Side-chain swaps in a minibinder against a peptidylprolyl isomerase

The target was a mammalian peptidylprolyl isomerase, an enzyme that interconverts the cis and trans forms of peptide bonds preceding proline. The site was a largely aromatic pocket, bordered by strands and by loops carrying polar and charged side chains.

Target sequence: MREGGVARPAATRTRLRRGGCTSGVDSGGAARRDMRLSWVLTVLSVCLSALATATGAEGKRKLQIGVKKRVDHCPIKSRKGDVLHMHYTGKLEDGTEFDSSLPQNQPFVFSLGTGQVIKGWDQGLLGMCEGEKRKLVIPSELGYGERGAPPKIPGGATLVFEVELLKIERRSEL

Starting binder, 68 residues: NELIRLLREDIRELREEIRFYYRVLRRAERSDSPMVLYAIMMMRREILEDMADIIEDRIEIIEELLAQ

Structure prediction before any mutation:
Amino acid sequence: MREGGVARPAATRTRLRRGGCTSGVDSGGAARRDMRLSWVLTVLSVCLSALATATGAEGKRKLQIGVKKRVDHCPIKSRKGDVLHMHYTGKLEDGTEFDSSLPQNQPFVFSLGTGQVIKGWDQGLLGMCEGEKRKLVIPSELGYGERGAPPKIPGGATLVFEVELLKIERRSEL
Amino acid sequence: NELIRLLREDIRELREEIRFYYRVLRRAERSDSPMVLYAIMMMRREILEDMADIIEDRIEIIEELLAQ
């Protein structure tokens, strides 16, 4: 429709600051805008599809979360933005192991709820205590999707993870 | 002028840092762990976009200064 070329306007350099290190804050804004634009377009597409197929959710498999080892004293629970140190073992439904942090005894370290891991982890590891062990049964929609992760994970695969939370790193408020 | 020289050096350092992260990400992509590969792919885009935005901001500052 209308040519978007007019959009090059004009962006005045109002946010210009000197101080390269503090530009981490500035770049965070710009990068967030680009990611939000892409994310918004993706969400709109999914929302429109969901509206068109209100019965589409029926029959879909859901994330299943089981607590394998409870922790009685849990002063902090994982939340979005925490850096978690985890051991895990991932298996296909038939029991075939495709991934594990245990052979190298090297915890997997990631930021929770930020898209660094598959959606089933971002959802299934919320509210987890240090020392807790969980079993996650992750449908392909929350895992690697219809593409999978060849050669180890075929498309459409349901994943079974056993995870142990070793440590929560939480930054002070910025 | 001195400010422009400092900004150009900062841009050079940022570009070298981007190349370093890219090499690190390429080495990690040799992992056969799906979870590690997924995390690397998601982090690579975010990091590179952030640094490119910083470089663009500094280039704009230099261009503004040279127009004076």

All structures and changes in binding described here came from computation, not from experiment.

At the start, the binder met the target with a loop, including Asp32 and Ser33, and the beginning of its second helix. Binder Ser33 hydrogen-bonded to target Tyr88 and Asp99, while binder Met35 reached into the pocket toward target Trp121. Each trial was made on, and compared with, the best design so far, called the template.

Trial 1 was D32G, in the binder's loop. Asp32 had rested against target Lys152, forming a salt bridge and a backbone hydrogen bond. Predicted affinity was essentially unchanged, so the template stayed. The variant could not be placed reliably on the target, but the tie suggested that the salt bridge added little to this design.

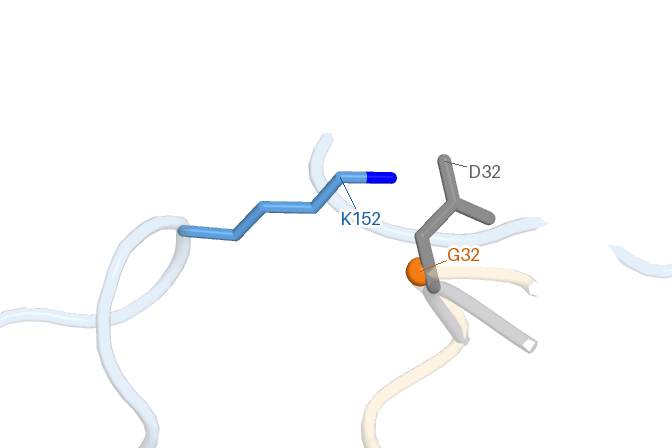
The D32G swap beside target Lys152, with the old side chain in gray, the new residue in orange and the target in blue. The close-ups each come from a single predicted structure, whose polar contacts are dashed; a bond that most other predictions lack is treated as absent in the text.

Trial 2 combined V36M, M43T and I54A in the second helix. Binder Val36 had touched target Phe108, binder Met43 had touched target Gln116, and binder Ile54 had no consistent partner. By the model, the variant was about as likely to bind as the template, and it was dropped. Its position was uncertain, and the swaps could have been individually harmless or have offset one another.

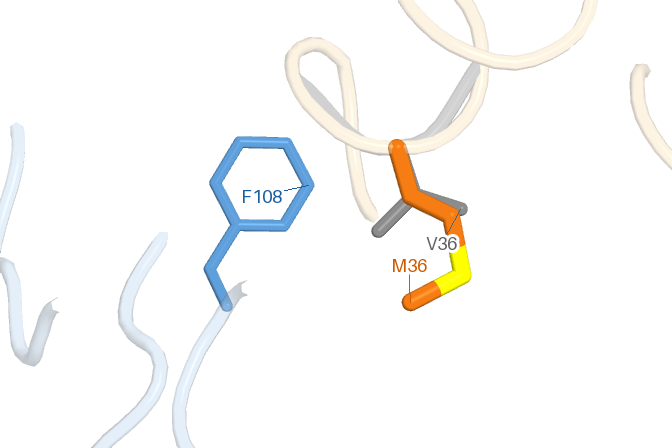
The V36M swap with target Phe108.

Trial 3 put D32N in the loop and D53E and I54V in the second helix. Of the old binder residues, Asp32 had paired with target Lys152, Asp53 had grazed target Ser27, and Ile54 had made no lasting contact. The predicted effect was neutral, and nothing was kept. No dependable structure emerged, though losing the charge at binder position 32 again seemed tolerable.

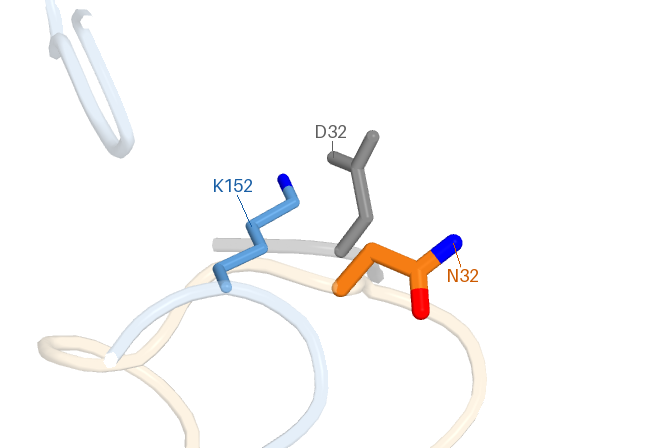
The D32N swap next to target Lys152.

Trial 4 made three swaps in the second helix: P34I, Y38V and E46Y. Binder Pro34 had nestled among target Asp99, Tyr144, Lys152 and Ile153, and binder Tyr38 had lain against target Gln116, Val117, Ile118 and Tyr144. Binder Glu46 had no regular contact. Predicted affinity decreased, and the template stood. The new contacts could not be assigned with confidence. Losing the proline ring or the broad tyrosine face was a plausible cause, but this trial could not separate them.

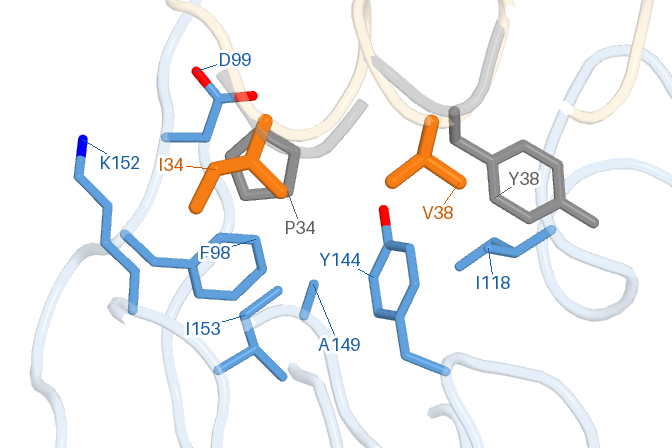
The P34I and Y38V swaps among target residues including Asp99, Ile118, Tyr144 and Lys152.

Trial 5 paired V36K with I54V. Binder Val36 had leaned on target Phe108, whereas binder Ile54 had no stable partner. The pair was expected neither to help nor to hurt, and was left behind. Trading valine for a charged residue near an aromatic ring might seem costly, and without a trustworthy pose the tolerance went unexplained.

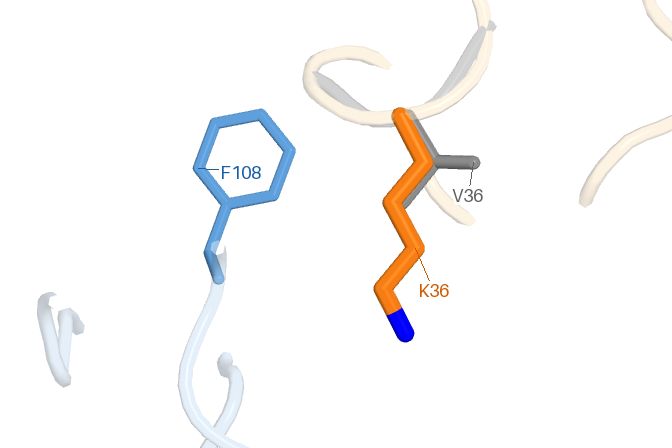
The V36K swap with target Phe108.

Trial 6 was D53Y alone, at the second-helix position that had brushed target Ser27. Predicted affinity held level, and the template remained. The binder was modelled in a different pose, where its Tyr53 found no consistent contact, so the added ring apparently offered nothing useful.

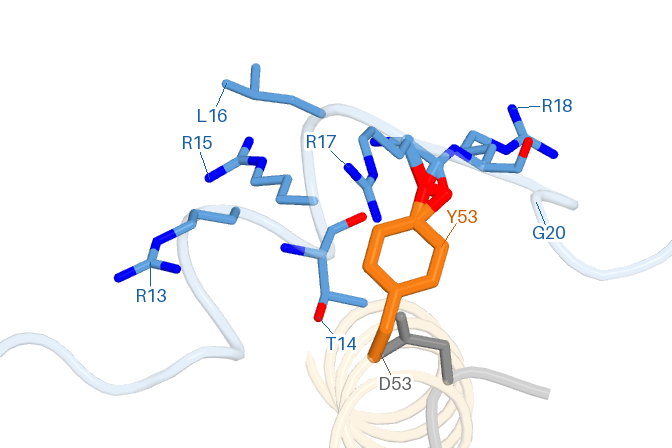
The D53Y swap with target Arg13 through Arg18 and Gly20.

Trial 7 was P34M. Besides fitting between target Asp99, Tyr144, Lys152 and Ile153, binder Pro34 had hydrogen-bonded through its backbone to that tyrosine. The predicted effect was negative, and proline stayed. The variant's placement was unclear, but both designs lacking this proline had now lost ground. Proline suits the start of a helix, and its rigid ring probably held the backbone in a shape that fitted the pocket.

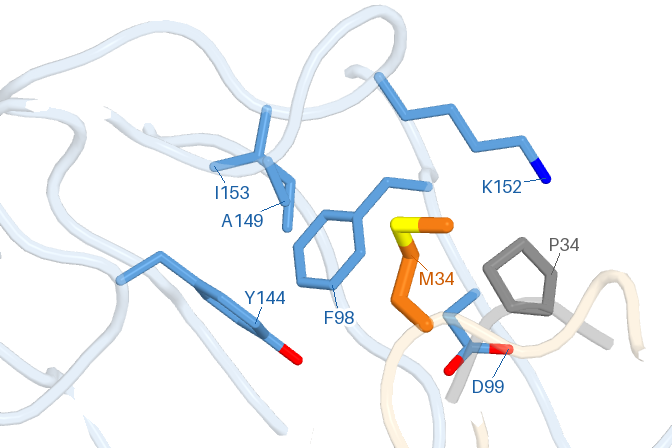
The P34M swap among target Phe98, Asp99, Tyr144, Ala149, Lys152 and Ile153.

Trial 8 was R58M, far along the second helix, where binder Arg58 had no persistent contact with the target. Predicted affinity increased greatly, and this became the template. Met58 made no steady contact either, but the binder shifted and engaged its first helix. Binder Phe20 now lay on target Val83 and Phe110, and binder Arg23 formed a salt bridge with target Glu169, while binder Asp32 lost its backbone hydrogen bond to target Lys152. The benefit was presumably indirect, perhaps because an uncharged, hydrophobic side chain changed how the two helices sat together.

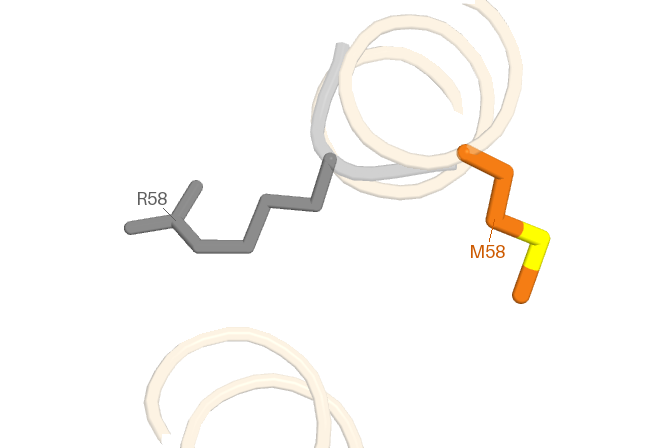
The R58M swap, with the old binder overlaid on the new pose and no target residue near enough to draw.

Trial 9 brought together E16R in the first helix and M35L and E46Q in the second. Binder Glu16 had skimmed target Arg171, and binder Glu46 had no fixed partner. Binder Met35 had sat among target Tyr88, Phe108, Val117, Ile118, Trp121 and Phe161, with backbone hydrogen bonds to target Asp99 and Tyr144. By the model, the variant was more likely to bind, and all three swaps entered the template. Binder Leu35 retained contact with target Tyr88, Trp121 and Phe161 and the bond to Tyr144, while binder Arg16 and Gln46 touched nothing consistently. Leucine is less flexible than methionine and may have settled into the aromatic pocket at lower cost. However, its contacts had narrowed, and no single swap could be credited.

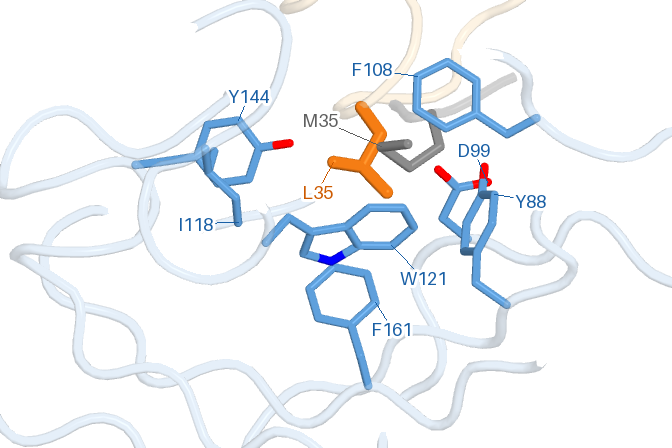
The M35L swap among target residues including Tyr88, Phe108, Trp121 and Phe161.

Trial 10 applied D32G to this template, in which binder Asp32 had a salt bridge with target Lys152. The swap was expected to hurt and was discarded. The pose moved, and binder Gly32 only grazed the lysine. Since the same swap had been neutral in trial 1, the charge pair, or a less flexible loop, seemed to matter only in the context of the later interface.

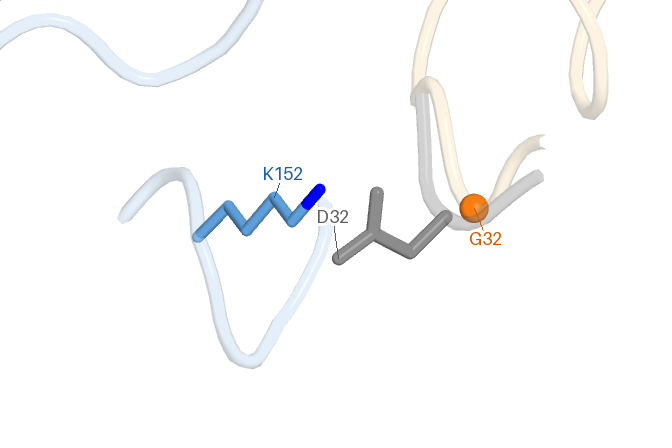
The D32G swap beside target Lys152.

Trial 11 combined F20M in the first helix with A39T in the second. Binder Phe20 had covered target Val83, Val109, Phe110 and Gln116, and binder Ala39 had touched target Phe108. Predicted affinity decreased, so neither swap was kept. Binder Met20 held the same partners except Gln116, while binder Thr39 touched target Phe108 and Gln116 and hydrogen-bonded to the latter's backbone. In the shifted pose, binder Leu35 gained a backbone bond to target Asp99 but left Phe161, and binder Met42 replaced binder Tyr38 against target Gln116. Either the missing aromatic ring or the bulkier residue at position 39 could have disturbed the fit.

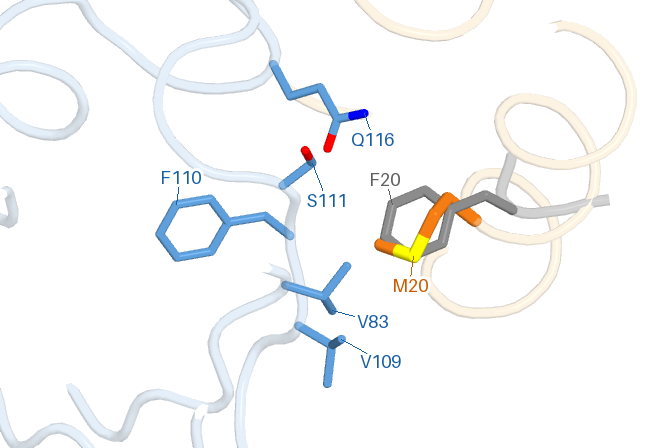
The F20M swap with target Val83, Val109, Phe110, Ser111 and Gln116.

Trial 12 made M43S and E60W, both in the second helix. Binder Met43 had rested on target Gln116, and binder Glu60 had no lasting contact. The predicted effect was positive, and both swaps joined the template. Neither new residue touched the target steadily, but the binder repositioned. Its Val24 and Arg27 reached target Phe108, and its Arg27 also hydrogen-bonded to the backbone of target Gln106. In exchange, binder Phe20 left target Val83 and Val109, and binder Arg23 lost its salt bridge to target Glu169. A smaller side chain at position 43 may have made room for this arrangement.

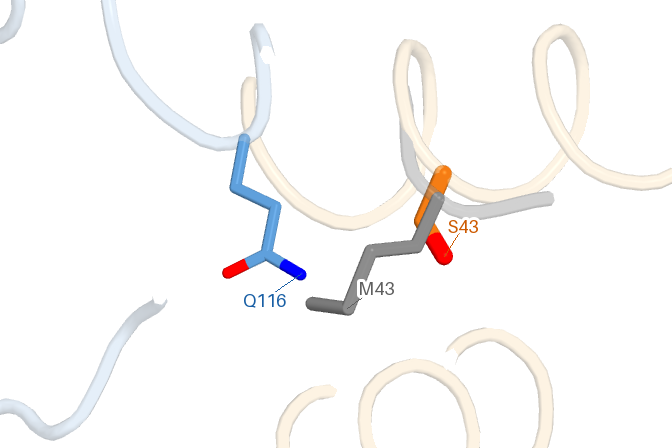
The M43S swap with target Gln116.

Trial 13 was A39T alone, where binder Ala39 had only light contact with target Phe108 and Gln116. The model made this variant less likely to bind, and alanine stayed. Threonine pressed on both residues and hydrogen-bonded to the backbone of target Gln116. The binder shifted, however, and its Arg16, Val24 and Pro34 lost their packing against target Arg171, Phe108 and Tyr144, respectively. The branched side chain probably acted as a wedge, gaining a local bond at the expense of the wider fit.

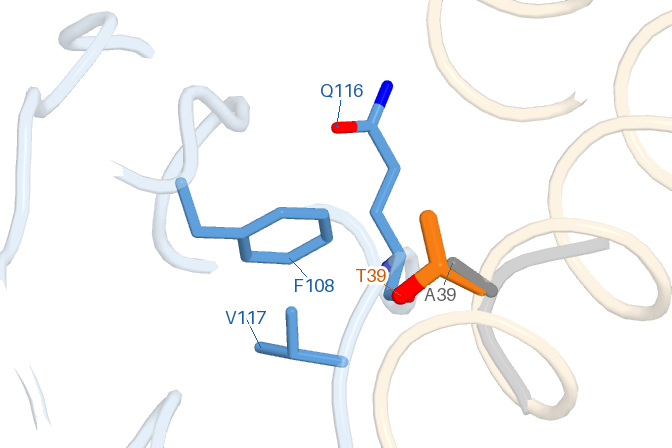
The A39T swap with target Phe108, Gln116 and Val117.

Trial 14 was S43M, restoring methionine where binder Ser43 had no regular partner and leaving binder Trp60 in place. The predicted effect was negative, so serine was retained. Binder Met43 returned to target Gln116, and the earlier contacts of binder Phe20 and Arg23 came back, while those gained by binder Val24 and Arg27 disappeared. This isolated position 43 as a cause of the rearrangement in trial 12, and suggested that methionine's own contact was worth less than the pose it prevented.

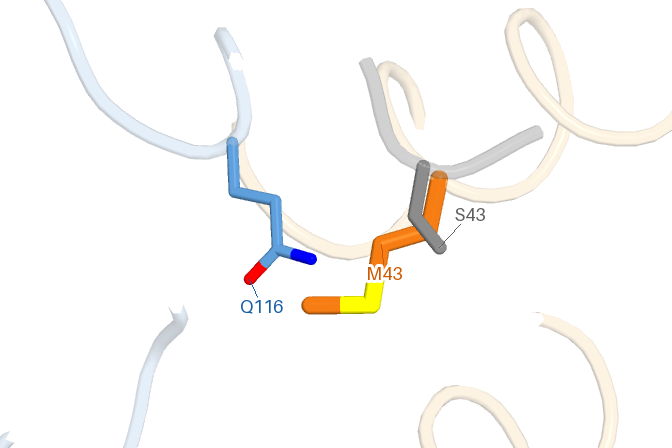
The S43M swap with target Gln116.

Trial 15 combined R16E, D32G and A39T. Binder Arg16 had lain against target Arg171 despite their like charges, binder Asp32 had a backbone hydrogen bond to target Lys152, and binder Ala39 had brushed target Phe108 and Gln116. Predicted affinity decreased sharply, and the template was unchanged. Binder Glu16 formed no steady pair with the arginine, and binder Gly32 scarcely reached the lysine. Binder Thr39 again bonded to the backbone of target Gln116, as the pose moved and binder Val24 left target Phe108. D32G and A39T had each been unfavorable alone in recent trials, so their costs plausibly accumulated. The share due to R16E remained unknown.

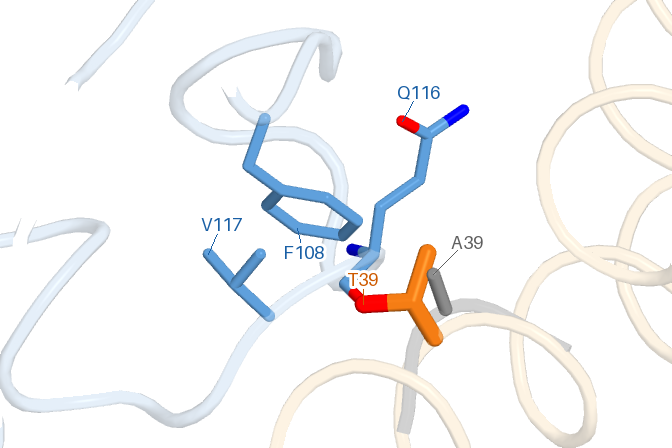
The A39T swap with target Phe108, Gln116 and Val117, with the old binder overlaid on the new pose.

Trial 16 was D32W, replacing the loop aspartate whose backbone had bonded to target Lys152. It was expected to hurt and was not adopted. Binder Trp32 lay against target Pro151 and Lys152, but the hydrogen bond was gone, and in the altered pose binder Leu35 lost its backbone bond to target Asp99. The large ring probably gained surface contact by pulling the neighboring backbone out of position.

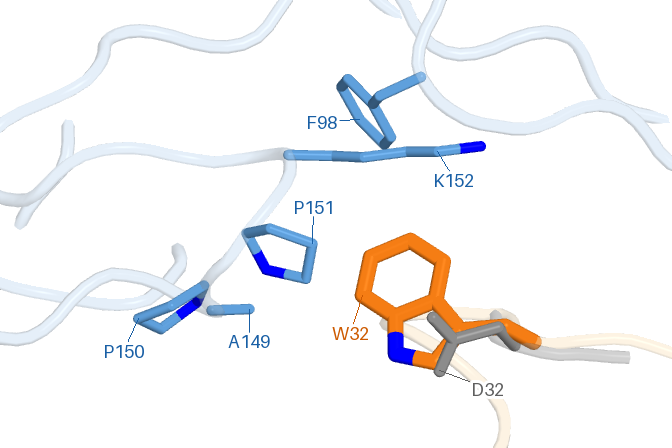
The D32W swap with target Phe98, Ala149, Pro150, Pro151 and Lys152.

The best design overall was the template from trial 12, carrying E16R, M35L, M43S, E46Q, R58M and E60W. By the model it was far more likely to bind than the start, and its interface was predicted with confidence.

Final binder: NELIRLLREDIRELRREIRFYYRVLRRAERSDSPLVLYAIMMSRRQILEDMADIIEDMIWIIEELLAQ

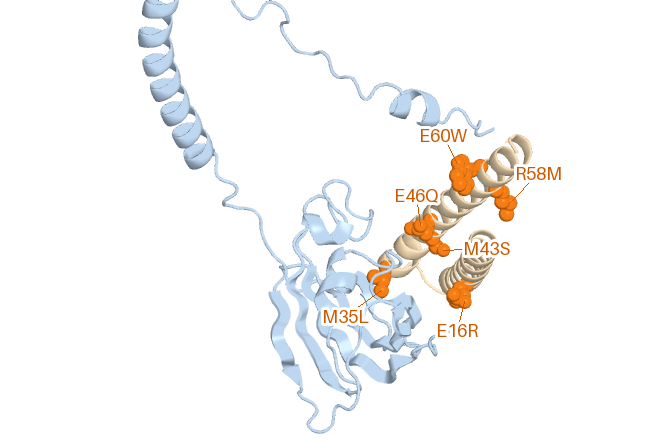
The whole final complex, with the target in pale blue, the binder in pale orange and side chains that differ from the start as orange spheres.

For this target, the predictions favored a precisely shaped loop and helix tip in the pocket. That meant proline at binder position 34 and a hydrophobic residue at 35, leucine in the best design, against target Tyr88, Phe108 and Trp121, with backbone bonds to target Asp99 and Tyr144. In the later templates, aspartate at binder position 32 was preferred to glycine or tryptophan. Binder Ser33 supplied hydrogen bonds, and binder Val36 and Tyr38 supplied packing, though none was tested alone.

The favored pose also used the binder's first helix, with aromatic Phe20 on target Phe110 and Gln116, Arg23 on target Val109, Val24 on target Phe108, and Arg27 bonding to the backbone of target Gln106 and Pro107. The predictions preferred small residues near target Gln116, alanine at binder position 39 and serine at 43, along with methionine over arginine at 58, away from the interface. They argued against replacing the proline, and against added bulk at binder positions 32, 39 or 43, where a new local contact came with losses elsewhere.